Scientist: What stands out at this site is a phenylalanine on a target strand, within reach of both a binder helix and a binder strand. The target is an MBL fold metallo-hydrolase from Actinomycetes: MTGVRVTATLVKHPPVFPSFGFRCETEDGSVVFSGDTTVSENLMRLASGADVLVHEVINVDVLDGLVPPKIIAHLLESHTNVDDVGAVAESAGVGTLVLNHLVPGDPAEVNDGQWRRRAQRGFSGKVVVGRDLMTVGVGKRRR

The starting design is a 65-residue minibinder: DERYAELLPPMISILRELGFNVVAARIEDNRIYFELIDENGEKYSGVAELLDDDLPFEILIRKVN

Predicted complex (target, then binder):
């Protein structure tokens, strides 16, 4: 591992405080990790122009009709819905969006194609579902 | 400064997510100095500081040779 610069910023995960997203810079590229957060302006600012954004996601549509609407509202106060994450990545201007911390995590409920199609809305870059062990396209560790 | 002590756990958590184990940490002169090793036993040093009066921070990590 060569030299690494890590910059952290506050993100929004109520009632938890402080919560951080962070950006890693090396000679080979830049990666931003959202941490657990709802849509955060601090995170979008931190991620500006990064090669990769690794972002948490939930899919609230699979909960529709199964839980009260106020439970869905509470989840969205602290997490990012898959329908919103593409716009976050586009606003930041990243090249690749990696979906992480998938909720629900069971591919029988939401498969990789469904995650990708939803996250692609409003995003012109590449979407990768981070469920599998895979090398993301940043730096010398792309393979 | 109390803020440095409060930020140590999240800093260690971030370092672990990046593949570093923290061997030692000390707070000195508004900085935190880390001794780190990766899973291959390679040694690194880290220096962390707050970017201003708020909680945002920066950690600079370099290999020790």
């Amino acid at each position: 591992m060569t030299g690494v610069r890590v910059t952290a910023t506050l993100v929004k995960h109520p009632p938890v405080f402080p919560s951080f997203g962070f950006r890693c810079e090396t000679e080979d590229g830049s990666v931003v990790f959202s941490g657990d957060t709802t849509v955060s302006e601090n995170l979008m600012r931190l991620a500006s122009g990064a090669d990769v954004l690794v972002h948490e996601v939930i899919n609230v549509d699979v909960l529709d009709g199964l839980v009260p609407p106020k439970i869905i509202a509470h989840l969205l106060e602290s997490h990012t819905n898959v329908d919103d994450v593409g716009a976050v990545a586009e606003s930041a201007g990243v090249g690749t969006l990696v979906l992480n911390h998938l909720v629900p995590g069971d591919p029988a409920e939401v498969n990789d194609g469904q995650w990708r199609r939803r996250a692609q809305r409003g995003f012109s870059g590449k979407v990768v579902v981070g469920r599998d062990l895979m090398t993301v396209g940043v730096g010398k560790r792309r393979r | 400064d109390e803020r440095y002590a409060e930020l140590l756990p999240p800093m260690i958590s971030i370092l672990r997510e990046l593949g570093f184990n923290v061997v030692a940490a000390r707070i000195e002169d508004n900085r935190i100095y880390f001794e780190l090793i990766d899973e291959n036993g390679e040694k690194y040093s880290g220096v962390a500081e707050l970017l201003d009066d708020d909680l945002p921070f920066e950690i600079l990590i370099r290999k020790v040779n």

How do they meet?

Colleague: The structures and binding effects here all come from computation, not experiment. That residue is the target's Phe20. The binder's first helix lies against it and the target's Phe22 and Cys24, while its fourth strand pairs, backbone to backbone, with the target's Val4, Val6 and Ala8.

Scientist: Take a binder with glutamine in place of Glu17, lysine in place of Glu28, tryptophan in place of Tyr44 and serine in place of Pro56.

Colleague: Predicted affinity is higher, and this mutant becomes the template for further substitutions. Gln17 stays against the target's Phe22 and adds a backbone hydrogen bond with its Arg143. Ser56 hydrogen-bonds to the target's Thr9, which proline cannot do, although the binder's Leu55 loses several contacts. Positions 28 and 44 make no lasting contact. The new bonds may help, but neither is tested alone.

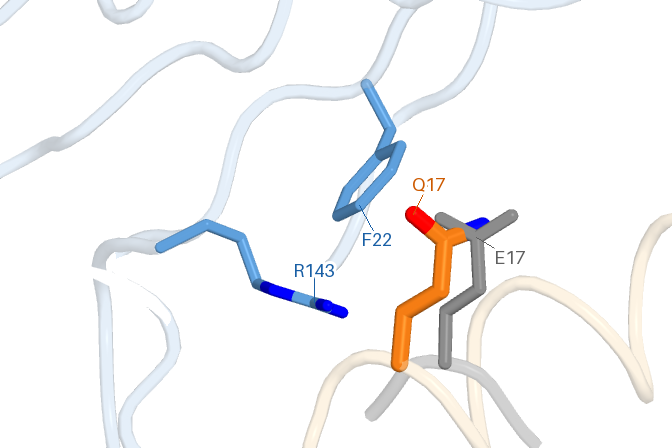
Glutamine in place of Glu17, with the old side chain gray, the new one orange, and the target's Phe22 and Arg143 blue. Throughout, dashed lines are the polar contacts of just the one model drawn; only those that persist from model to model count as bonds in the text.

Scientist: What about phenylalanine in place of Ile61 and arginine in place of Lys63?

Colleague: That ranks worse. Phe61 keeps the strand pairing and packing with the target's Val4 and also reaches its Val6, while Arg63 grazes its Thr2. The added contacts leave the decline unexplained.

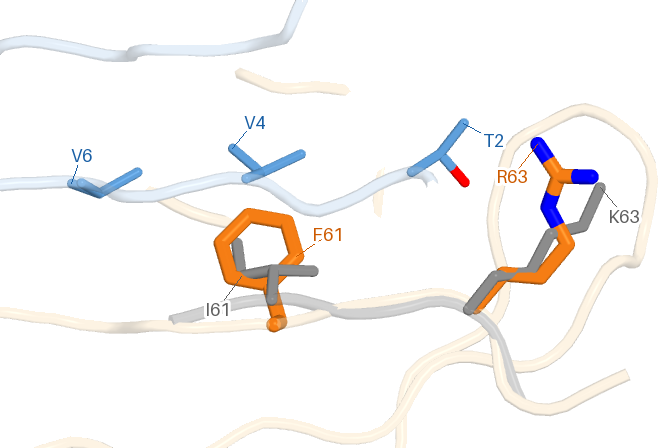
Phenylalanine in place of Ile61 and arginine in place of Lys63, with the target's Thr2, Val4 and Val6.

Scientist: And valine in place of Gln17, tyrosine in place of Leu18, methionine in place of Ser56 and glutamate in place of Leu60?

Colleague: It scores far below the template, and no reliable bound arrangement emerges. The original residues contact the target's Phe22, Cys24, Thr9 and Arg5, so the helix and strand are disturbed together, and the cause cannot be singled out.

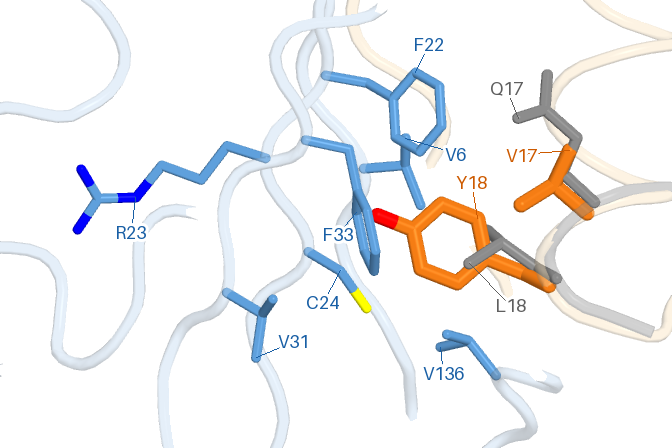
Tyrosine in place of Leu18 and valine in place of Gln17, with target residues including Phe22 and Cys24.

Scientist: Suppose we put arginine in place of Asp38 and leucine in place of Glu39.

Colleague: The pair is predicted to be tolerated, with no real gain. Neither position holds a contact with the target before or after, which may be why losing two negative charges matters so little.

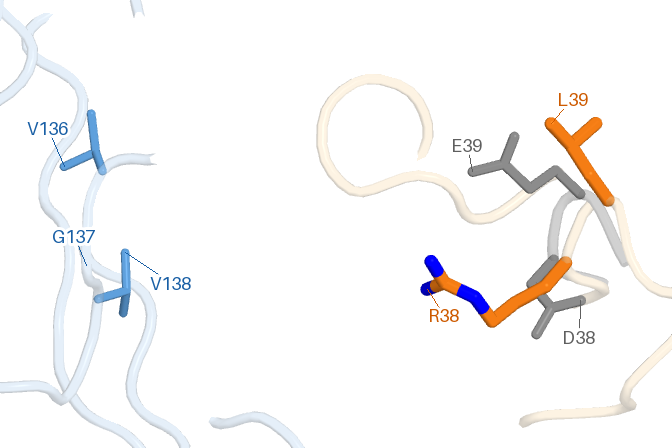
Arginine in place of Asp38 and leucine in place of Glu39, with the target's Val136, Gly137 and Val138.

Scientist: How does threonine in place of Leu18 fare, with glutamine in place of Ile59?

Colleague: Predicted affinity is about the same, so the template stays. The smaller Thr18 still meets the target's Phe22 and Cys24. Gln59 keeps the hydrogen bond to the target's Val6, which uses only backbone atoms.

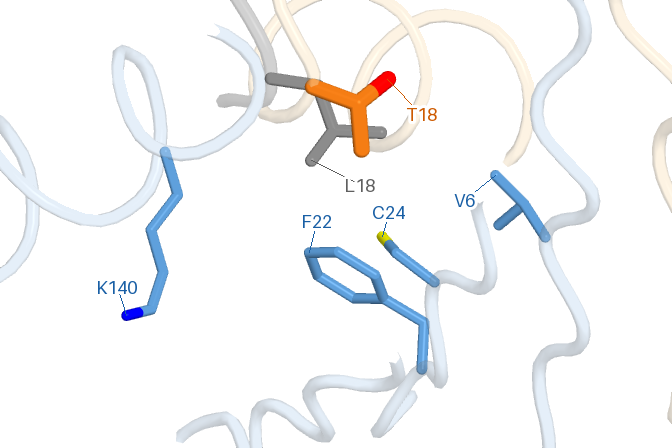
Threonine in place of Leu18, with the target's Val6, Phe22, Cys24 and Lys140.

Scientist: What of histidine in place of Leu7 and leucine in place of Ile59?

Colleague: This is a poorer predicted binder. His7 still rests on the target's Phe20, and Leu59 still pairs with its Val6. Histidine is more polar than leucine, and leucine favors strands less than isoleucine does, so either could contribute.

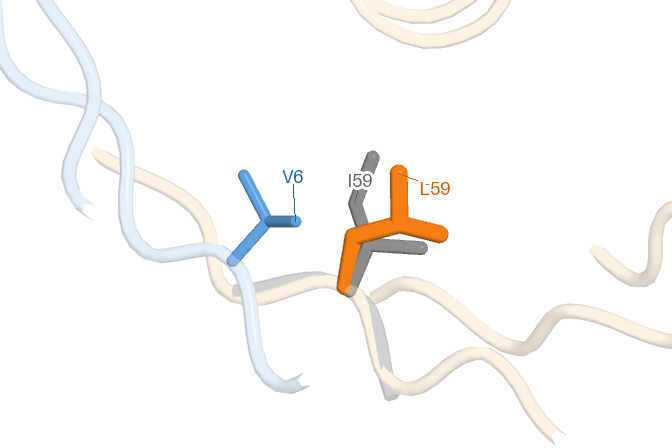
Leucine in place of Ile59, with the target's Val6.

Scientist: And tyrosine in place of Leu7, with phenylalanine in place of Arg62?

Colleague: It ranks level with the template. Tyr7 takes over the contact with the target's Phe20, a plausible aromatic pairing, and Phe62 only skims its Thr2 and Gly3. The binder's Leu55 gains a backbone hydrogen bond to the target's Leu10, without net benefit.

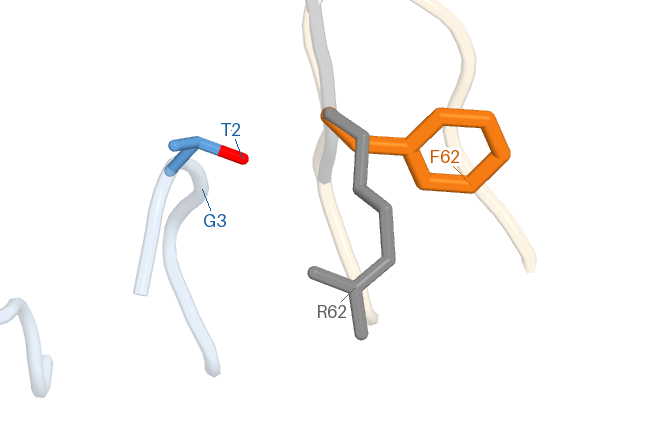
Phenylalanine in place of Arg62, with the target's Thr2 and Gly3.

Scientist: Consider phenylalanine in place of Leu18 and valine in place of Ser56.

Colleague: Predicted affinity is lower. The binder shifts, and Phe18 leaves the target's Phe22 to lie against its Val6, Cys24 and Phe33. Val56 trades the hydrogen bond to the target's Thr9 for nonpolar contacts and a backbone bond to its Ala8. The ring may be too bulky for leucine's spot, though the lost hydroxyl could also matter.

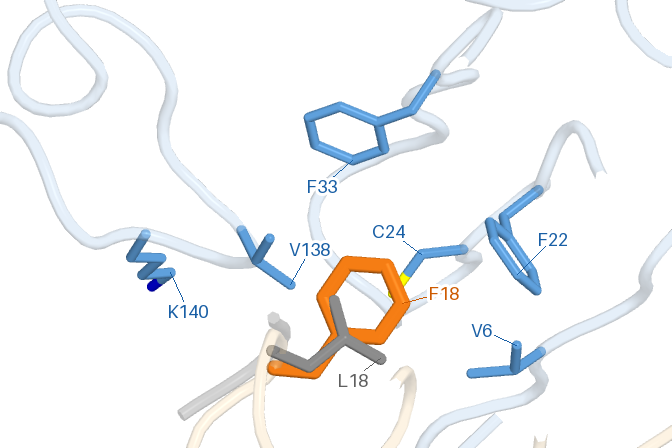
Phenylalanine in place of Leu18, with target residues including Val6, Phe22, Cys24 and Phe33.

Scientist: What happens with isoleucine in place of Glu39, methionine in place of Phe57, threonine in place of Ile61 and valine in place of Arg62?

Colleague: The combination is predicted to be very damaging. The strand pairing survives, but Met57 no longer packs against the target's Ala8, and Thr61 exchanges packing on its Val4 for a hydrogen bond to that residue's backbone. Ile39 and Val62 merely brush the target. Thinner hydrophobic cover along the strand is a likely cost.

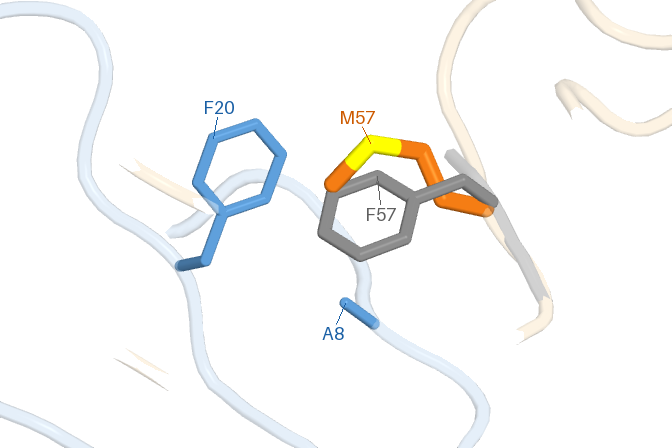
Methionine in place of Phe57, with the target's Ala8 and Phe20.

Scientist: How about valine in place of Gln17 and tryptophan in place of Phe57?

Colleague: The mutant scores below the template. Val17 loses both of glutamine's partners on the target, Phe22 and Arg143. Trp57 keeps phenylalanine's contacts and extends to the target's Phe22, so it either fits less well or fails to make up for that loss.

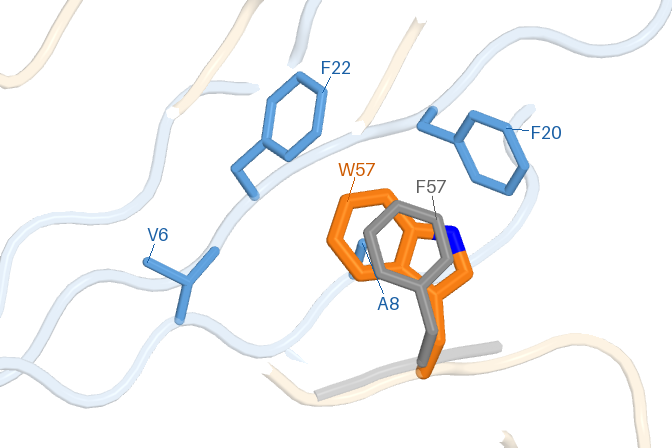
Tryptophan in place of Phe57, with the target's Val6, Ala8, Phe20 and Phe22.

Scientist: And methionine in place of Leu7, with leucine in place of Ile59?

Colleague: It ranks worse. Met7 holds the contact with the target's Phe20, and Leu59 adds packing to its backbone bond with the target's Val6, so the contacts offer no explanation. Both mutants carrying Leu59 decline, which casts suspicion on it, but both also change position 7.

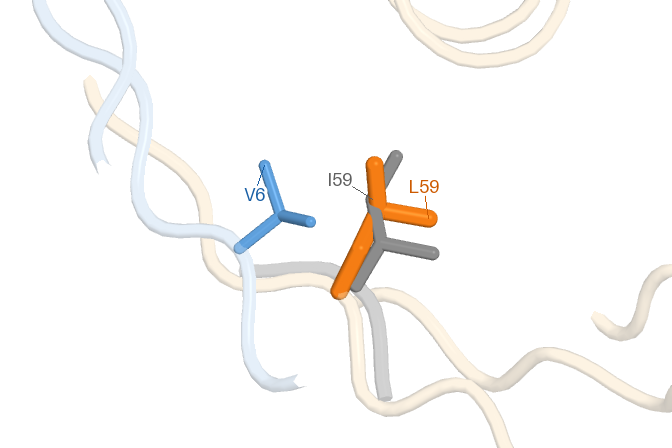
Leucine in place of Ile59, beside the target's Val6.

Scientist: Take lysine in place of Leu7, isoleucine in place of Pro10, methionine in place of Phe57 and valine in place of Glu58.

Colleague: Predicted affinity is far lower. Lys7 loses touch with the target's Phe20, though Ile10 and Met57 still reach it. Val58 lies against the target's Arg5 but cannot form glutamate's salt bridge. Putting a charge beside the target's Phe20 while removing a partner ring may spoil that hydrophobic cluster.

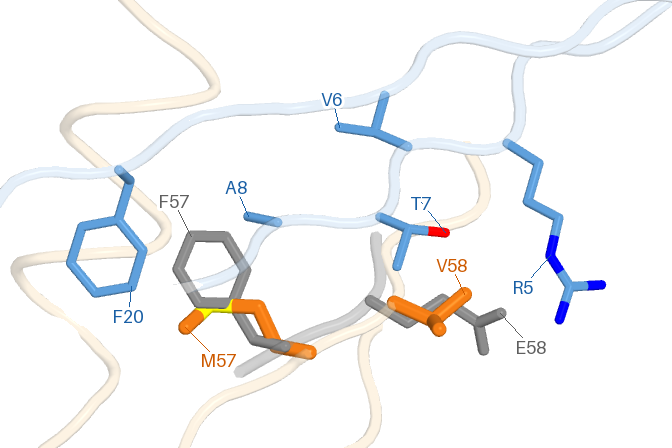
Methionine in place of Phe57 and valine in place of Glu58, with target residues including Arg5, Ala8 and Phe20.

Scientist: What about phenylalanine in place of Leu18 and asparagine in place of Phe57?

Colleague: That is a much poorer predicted binder, with no dependable docked structure. Small, polar asparagine is an unlikely stand-in for a ring against the target's Ala8 and Phe20. Phe18 may add to the harm, since every mutant with an aromatic residue there declines.

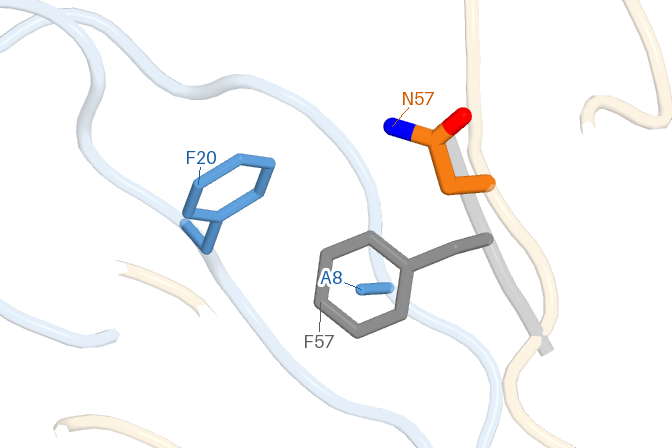
Asparagine in place of Phe57, with the target's Ala8 and Phe20.

Scientist: And methionine in place of Leu55, with phenylalanine in place of Glu58?

Colleague: Predicted affinity is essentially unchanged. Met55 keeps the contact with the target's Leu10 and adds its Phe17 and Pro18. Phe58 lies against the target's Arg5 without a salt bridge, so that charge pair is either dispensable or offset by the new packing.

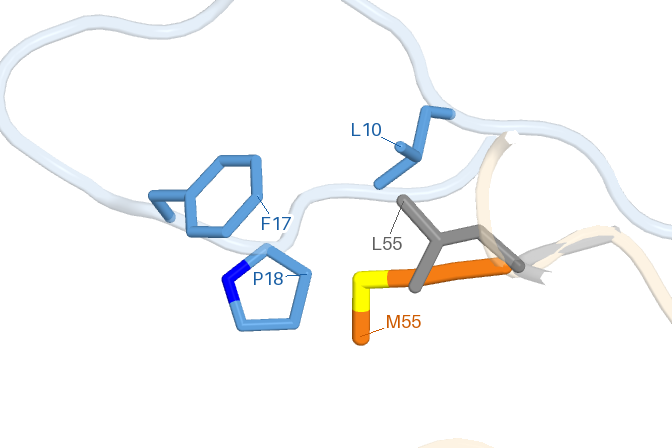
Methionine in place of Leu55, with the target's Leu10, Phe17 and Pro18.

Scientist: Suppose we have isoleucine in place of Asp38 and tryptophan in place of Ile59.

Colleague: It ranks far worse. Position 38 stays clear of the target. Trp59 keeps its backbone bond and presses on the target's Val6 and Ala8, but the binder's Ile61 stops packing on the target's Val4. Despite some new contacts elsewhere, the large ring may be crowding the interface.

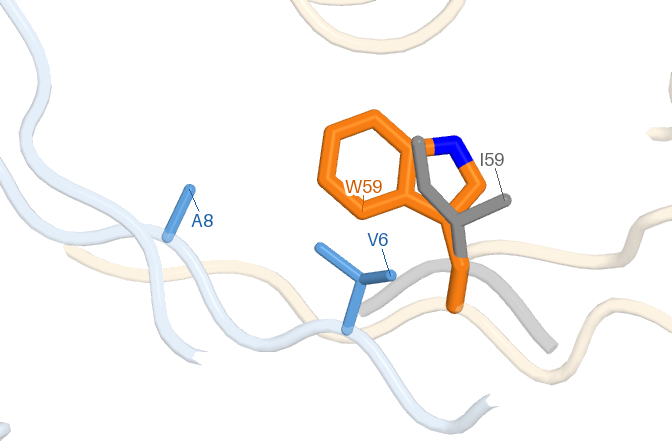
Tryptophan in place of Ile59, with the target's Val6 and Ala8.

Scientist: What of glycine in place of Glu39 and methionine in place of Leu51?

Colleague: The mutant scores on a par with the template, which is kept. Position 39 has no persistent contact either way, and Met51 gives up only leucine's faint touch on the target's Thr7.

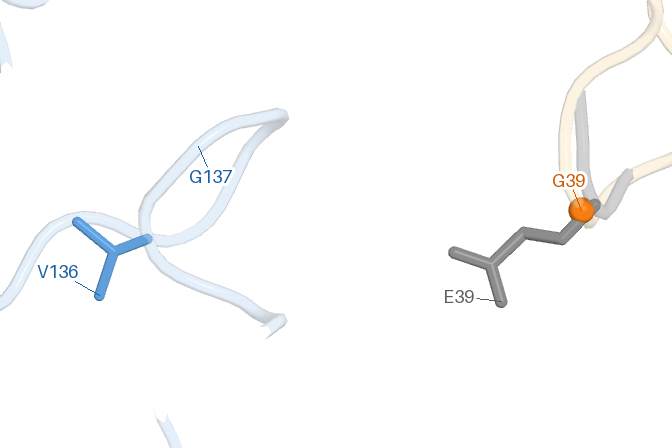
Glycine in place of Glu39, with the target's Val136 and Gly137.

Scientist: And valine in place of Leu18, with arginine in place of Lys43?

Colleague: These are predicted to be advantageous, and the mutant becomes the template. Val18 keeps the target's Phe22 and trades its Cys24 for its Val6, while the binder's own Phe20 settles against the target's Val4. Position 43 makes no stable contact. A compact nonpolar side chain at 18 may let the helix sit more snugly, though valine is not tested alone.

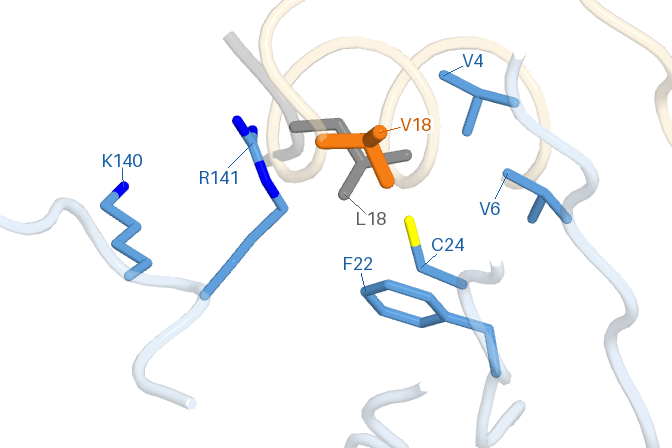
Valine in place of Leu18, with target residues including Val4, Val6, Phe22 and Cys24.

Scientist: How does methionine in place of Glu6 do, with valine in place of Ser45?

Colleague: It scores above the template, and both substitutions are kept. Met6 reaches the target's Pro18, a nonpolar ring that glutamate leaves unused, and the binder's Val18 picks up the target's Cys24. Val45 makes no steady contact but could stabilize its own strand, so the credit may be shared.

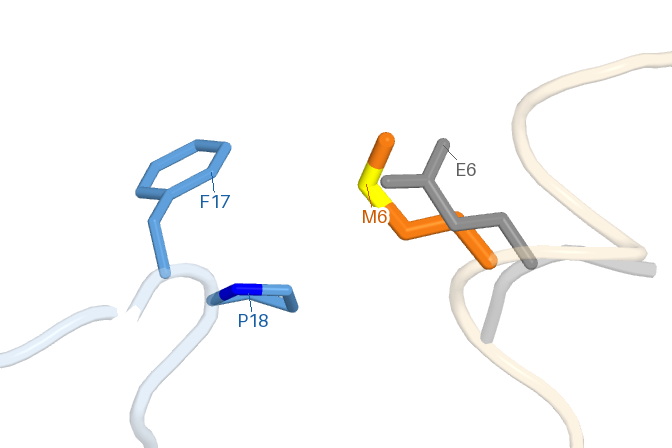
Methionine in place of Glu6, with the target's Phe17 and Pro18.

Scientist: Which design comes out best overall?

Colleague: That last mutant, a far better predicted binder than the starting design, with a confidently modelled interface. It carries Met6, Gln17, Val18, Lys28, Arg43, Trp44, Val45 and Ser56. In its model, the binder's Glu39 forms a salt bridge with the target's Lys140, and the bond to the target's Arg143 no longer appears. Its sequence is: DERYAMLLPPMISILRQVGFNVVAARIKDNRIYFELIDENGERWVGVAELLDDDLSFEILIRKVN

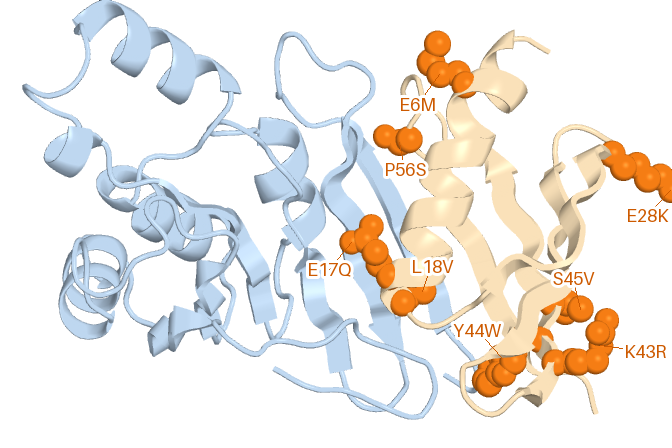
The final complex, with the target pale blue, the binder pale orange, and side chains that differ from the start as orange spheres.

Scientist: So what does this target want from a binder?

Colleague: The predictions favor a strand paired with the target's Val4, Val6 and Ala8, with phenylalanine at binder position 57 and isoleucine at 59 and 61, though glutamine appears tolerated at 59. Ser56 supplies a hydroxyl for the target's Thr9, and position 58 can meet its Arg5 with glutamate or perhaps an aromatic ring.

On the helix, they favor nonpolar cover: Met6 on the target's Pro18, Leu7 and Pro10 on its Phe20, and Ile14 and a compact Val18 on its Phe22, with Gln17 alongside. Although these substitutions always come in combination, the predictions argue against aromatic bulk at binder positions 18, 59 and 61, leucine at 59, a charge at 7, threonine at 61, and replacing Phe57.